Researcher: A leucine on one helix of the target, a DUF2007 domain-containing protein from Psychrobacter, sits at the centre of the site, where two helices of a 66-residue minibinder meet it.

The target sequence is: MTDQVDNWHKLARYDTNMQGELHANLLRNNDITVSLQPLSAMPGMNSGIVLWVQDTDLAQAQRILDSIDTDEASLPESDDDNGGTL

The starting binder is: SPPDEEREERLMRKVFLRYLRKLMRETGIPYNEAYRIFYKASKTSKTAKELEKELEKIYKRYLAKQ

Modeller: That is the target's Leu22. Binder helix 1 lies against it and the target's Met18 and Glu21, while helix 2 also reaches the target's His23, Leu26 and Ile68. All structures and outcomes here are computed, and none has been measured.

Researcher: True or false: swapping in Tyr39Leu + Lys40Pro + Ser42Tyr weakens the binder.

Modeller: True, predicted binding is far weaker. These helix 2 positions originally touch the target's His23 and Ile68, form a salt bridge to its Asp71 and hydrogen-bond to its Gln19. The mutant has no reliable placement. Proline may disrupt the helix, but no swap is isolated.

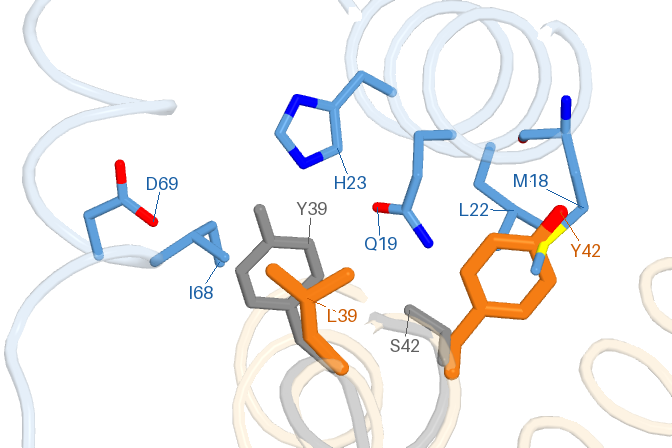
Tyr39Leu + Ser42Tyr laid onto the earlier pose near target Gln19, His23 and Ile68, with old side chains gray, new ones orange and target residues blue. Only one of the repeated predictions is pictured each time, with dashes for its possible hydrogen bonds; the description keeps to bonds found in a majority of the models.

Researcher: Is Glu5Gln + Tyr31Trp an improvement over the start?

Modeller: No, it is a large predicted step backward. Glu5 on helix 1 only grazes the target, whereas Tyr31 on helix 2 hydrogen-bonds to target Asn25 and rests against its Leu26 and Asn29. Tryptophan may be too bulky there, though the mutant's position is too uncertain to tell.

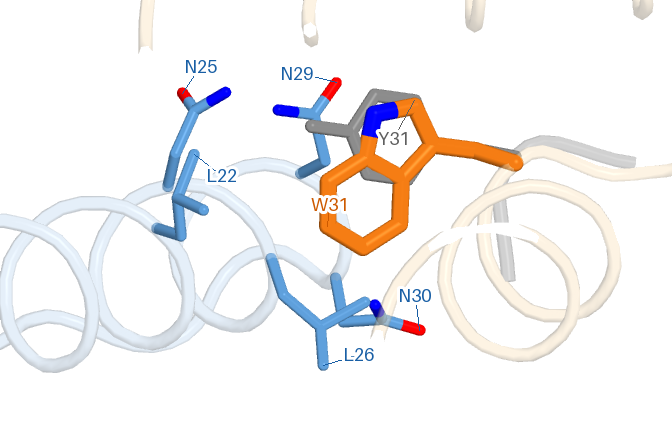
Tyr31Trp laid onto the earlier pose beside target Asn25, Leu26 and Asn29.

Researcher: Is binding preserved with Met24Arg + Lys40Arg + Glu54Lys?

Modeller: Preserved and improved, by prediction, so this becomes the working design. Arg40 keeps the salt bridge to target Asp71, Lys54 on helix 3 brushes target Glu77, and position 24 on helix 1 still has no lasting contact. The binder shifts, and its Pro2 leaves target Gly44. Added positive charge may suit the target's acidic tail.

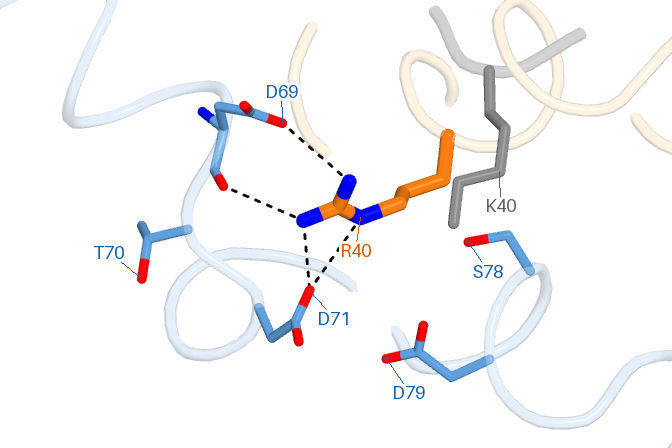
Lys40Arg with target Asp69, Asp71 and Asp79.

Researcher: True or false: Leu17Asn + Tyr39His would boost affinity.

Modeller: True, predicted affinity rises, and both swaps join the working design. On helix 1, position 17 trades contact with target Leu22 for a light touch on target Asn25. His39, like the tyrosine, hydrogen-bonds to target His23 and lies against it and target Ile68. The binder moves, and its Ser42 gains hydrogen bonds to target Gln19. The smaller ring may allow this, but either swap could be responsible.

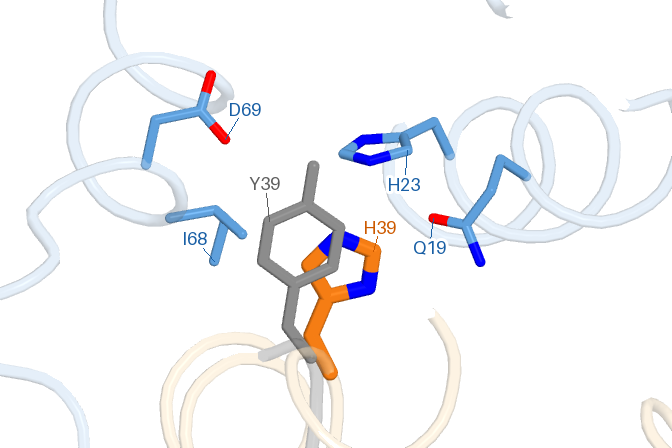
Tyr39His among target Gln19, His23, Ile68 and Asp69.

Researcher: I only have budget for mutants that improve binding. Does Phe16Val qualify?

Modeller: It doesn't; modelled binding falls sharply. Both side chains reach target Leu22 from helix 1, but the binder shifts, and its Tyr35 exchanges hydrogen bonds to the target backbone for one to target His23's side chain. Valine probably covers the leucine less fully, and its branching is less favorable in a helix.

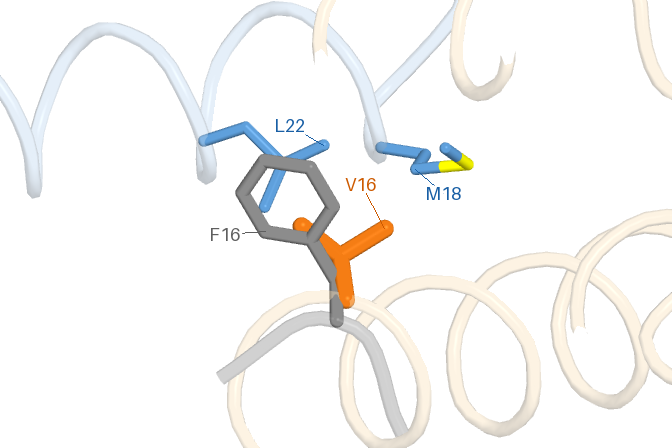
Phe16Val beside target Met18 and Leu22.

Researcher: If Asn17Phe + Tyr31Phe + Arg40Leu were made, would it lose grip?

Modeller: Yes, its grip is expected to loosen greatly. In a shifted pose, Phe17 gains contact with target Leu22 and Asn25, Phe31 still meets target Leu26 and Asn29, and Leu40 loses a faint contact with target Asp71. These contacts don't explain so large a drop, though the lost hydroxyl or charge might matter.

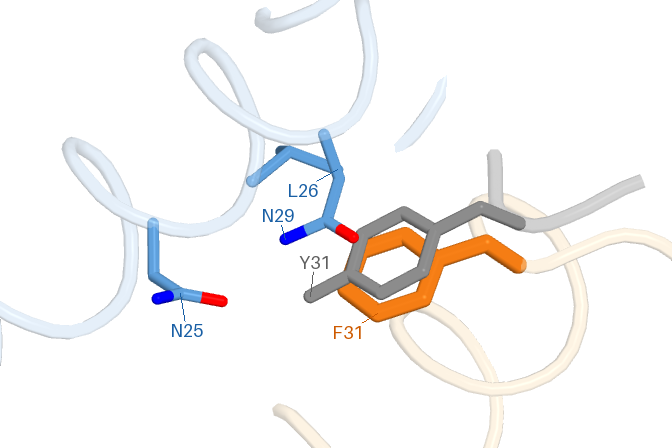
Tyr31Phe with target Asn25, Leu26 and Asn29.

Researcher: True or false: Tyr35Phe makes a weaker binder.

Modeller: False, it is predicted to bind more strongly, and it enters the working design. This helix 2 ring keeps its place against target Leu22, His23, Leu26 and Ile68, while giving up hydrogen bonds to the backbone of the first two. The binder resettles, and its Lys43 gains a salt bridge to target Asp69. Plausibly, burying a hydroxyl in this largely hydrophobic patch costs more than those bonds repay.

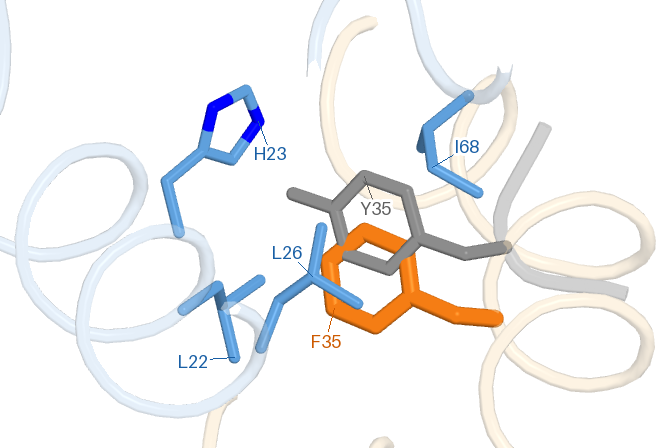
Tyr35Phe among target Leu22, His23, Leu26 and Ile68.

Researcher: Is Lys53Arg + Ile58Val an improvement over that?

Modeller: No, it is computed to be on par, so neither swap stays. Neither original helix 3 residue holds the target steadily. Val58 now meets target Leu75, but the pose shifts, and binder His39 and Lys43 lose their hydrogen bond and salt bridge to target Asp69. Gain and loss may cancel.

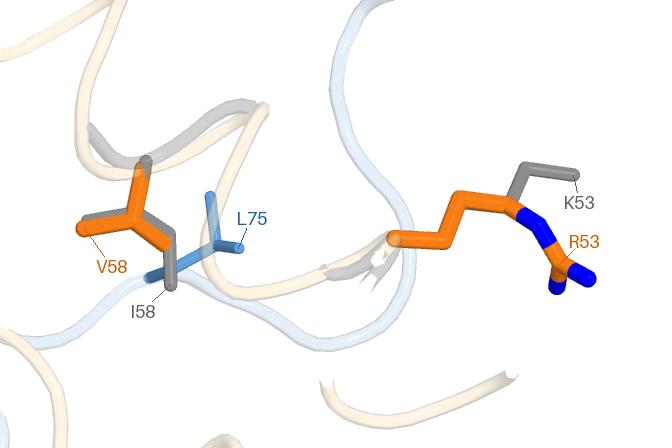
Lys53Arg + Ile58Val with target Leu75, the old binder laid onto the new pose.

Researcher: Is binding preserved with Ile58Val alone?

Modeller: Yes, essentially preserved in the prediction, and the working design stands. Here neither side chain has a lasting target contact, which suggests that valine's reach to target Leu75 is not dependable.

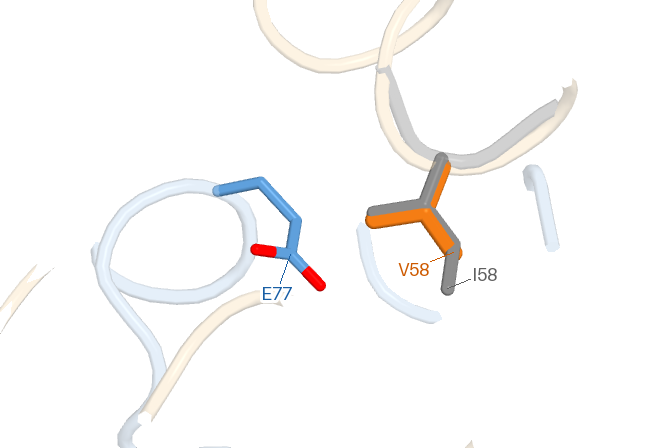
Ile58Val with target Glu77, the old binder laid onto the new pose.

Researcher: True or false: Asn32Pro + Arg61Ile would raise affinity.

Modeller: False; predicted affinity drops steeply. Asn32 on helix 2 hydrogen-bonds to target Asn30, while Arg61 on helix 3 only skims target Leu86. Proline lacks that side-chain amide and may distort the helix, making it the likelier cause, but no trustworthy bound arrangement emerges.

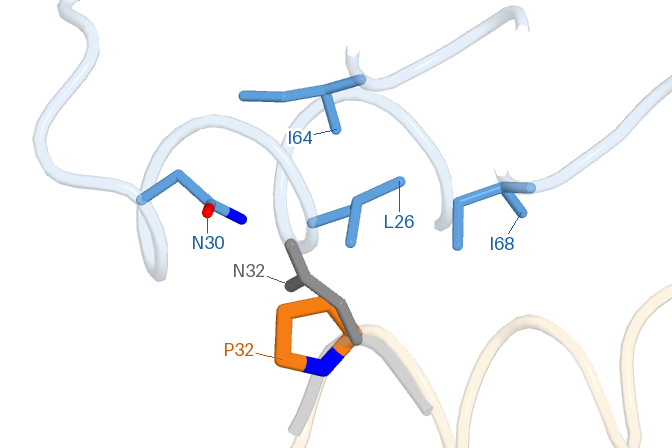
Asn32Pro laid onto the earlier pose near target Leu26, Asn30 and Ile64.

Researcher: Does Glu5Arg + Lys22Met + Ile37Leu earn a place in my budget?

Modeller: It doesn't; computed binding is flat. Position 5 loses its slight touch on target Asn46, binder position 22 on helix 1 remains without steady contact, and Leu37 on helix 2 grazes target Leu75. Binder His39 loses its hydrogen bond to target Asp69, so that bond may be dispensable.

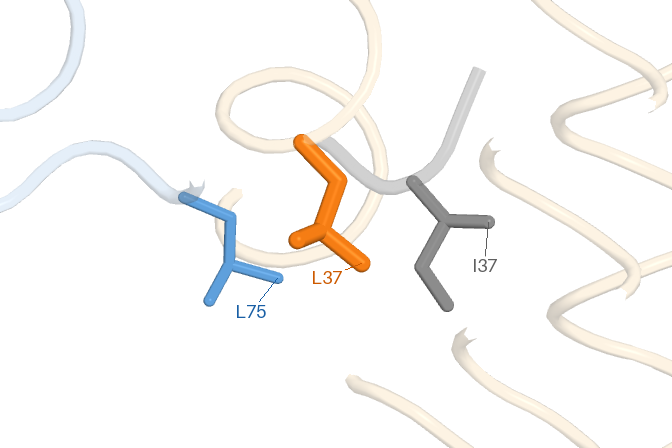
Ile37Leu beside target Leu75.

Researcher: Would Glu5Gln + Phe16Leu + Asn32Arg lose hold of the target?

Modeller: Yes, its predicted hold is far looser. Beyond peripheral Glu5, it replaces the ring against target Leu22 and the amide bonded to target Asn30. Either loss could hurt, but the mutant cannot be placed with confidence.

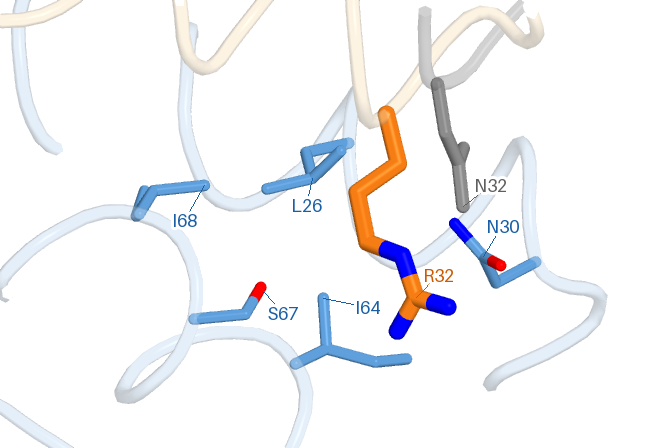
Asn32Arg with target Leu26, Asn30, Ile64 and Ile68.

Researcher: True or false: Glu5Ser + Ile58Glu weakens binding.

Modeller: False; modelled binding hardly moves, and the swaps are not kept. Only the glancing contact with target Asn46 goes, and neither new residue engages the target steadily. Both positions seem tolerant.

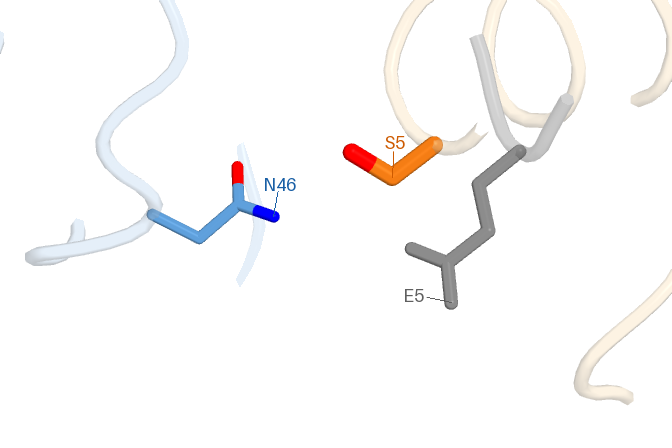
Glu5Ser near target Asn46.

Researcher: Does Glu9Arg + Arg13Glu + Lys43Tyr improve on the working design?

Modeller: No, it is predicted to be much worse. On helix 1, Arg9 touches target Thr16, Met18 and Asn46 in a shifted pose, but lacks glutamate's hydrogen bond to that methionine's backbone. Arg13 lies against target Glu21 and Leu22, whereas Glu13 brings a like charge close to that glutamate. Tyr43 gives up the salt bridge to target Asp69 and just brushes target Gln19. Poorer charge matching is a likely cause.

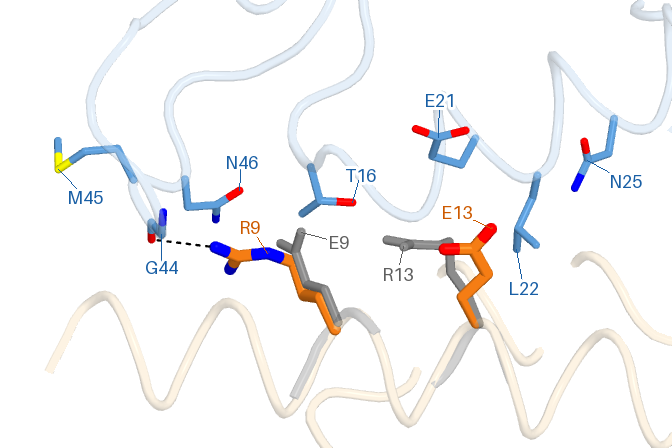
Glu9Arg + Arg13Glu near target Thr16, Glu21 and Asn46, the old binder laid onto the new pose.

Researcher: Is binding retained with Met12Ile + Phe16Ile + His39Tyr?

Modeller: No, it is greatly reduced in the prediction. The helix 1 isoleucines still meet target Met18 and Leu22. Tyr39 leaves target Ile68 and Asp69, hydrogen-bonding to target Gln19 and His23 instead. As the binder moves, its Glu9 and Ser42 lose backbone-mediated hydrogen bonds, and its Phe35 leaves target His23. This resembles Phe16Val, but the blame may be shared.

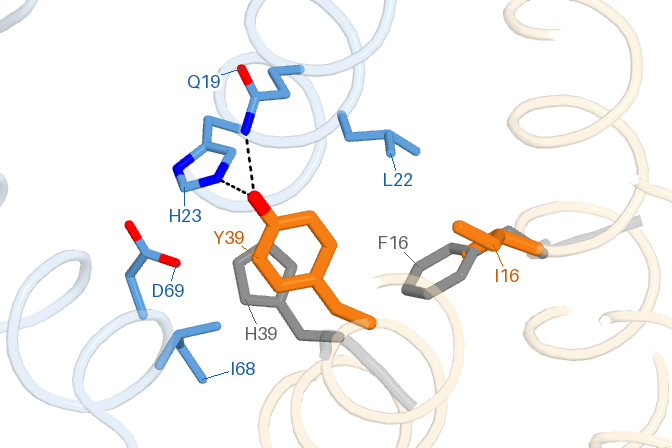
Phe16Ile + His39Tyr with target Gln19, Leu22, His23 and Ile68.

Researcher: True or false: Met12Arg + Tyr31Ala + Lys65Arg would increase affinity.

Modeller: False; expected affinity is far lower. Arg12 puts a charge where methionine meets target Met18, and Ala31 removes the ring against target Leu26 and Asn29. Lys65 on helix 3 only grazes target Leu86. Lost hydrophobic contact is plausible, though the mutant finds no convincing pose.

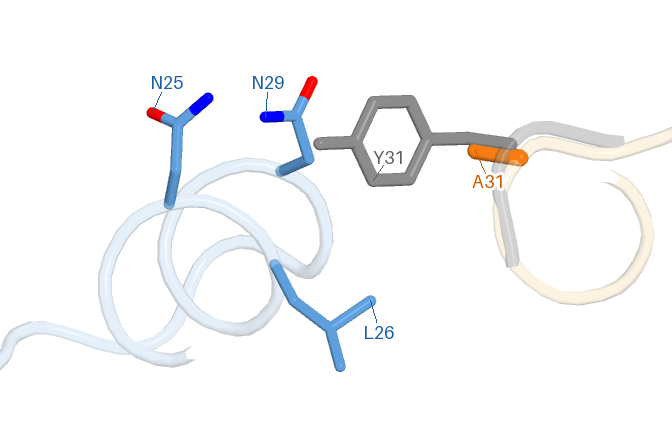
Tyr31Ala laid onto the earlier pose beside target Asn25, Leu26 and Asn29.

Researcher: Which design comes out best?

Modeller: The one carrying Leu17Asn + Met24Arg + Tyr35Phe + Tyr39His + Lys40Arg + Glu54Lys. It is predicted to bind far better than the start, with a confidently modelled interface.

Its sequence is: SPPDEEREERLMRKVFNRYLRKLRRETGIPYNEAFRIFHRASKTSKTAKELEKKLEKIYKRYLAKQ

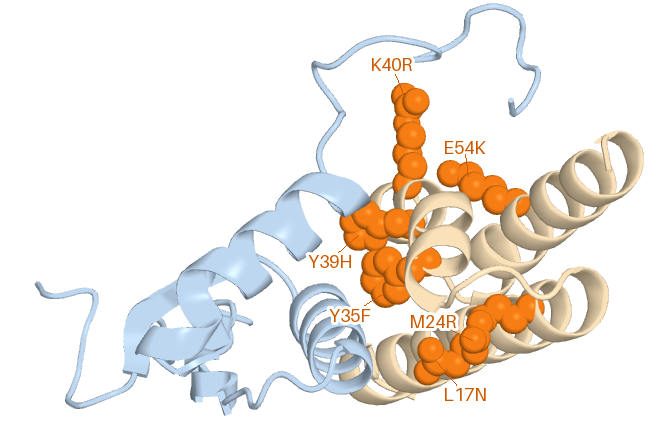
The final complex, with the target pale blue, the binder pale orange and side chains that differ from the start as orange spheres.

Researcher: What does this target want from a binder?

Modeller: The predictions favor a hydrophobic centre with polar edges. Single swaps support phenylalanine at binder position 16, against target Leu22, and at 35, against target Leu22, His23, Leu26 and Ile68. Combined swaps and contacts suggest keeping Met12 against target Met18, Tyr31 against target Leu26 and Asn29, and His39 against target His23 and Ile68, the last also met by binder Arg36.

At the edges, they favor hydrogen bonds from binder Glu9, Asn32 and Ser42 to the target's Met18 backbone, Asn30 and Gln19 respectively, and positive Arg13 and Lys43 facing target Glu21 and Asp69. They weigh against shrinking the ring at 16 and, less certainly, against replacing Tyr31, putting proline in helix 2 or placing an acid opposite target Glu21.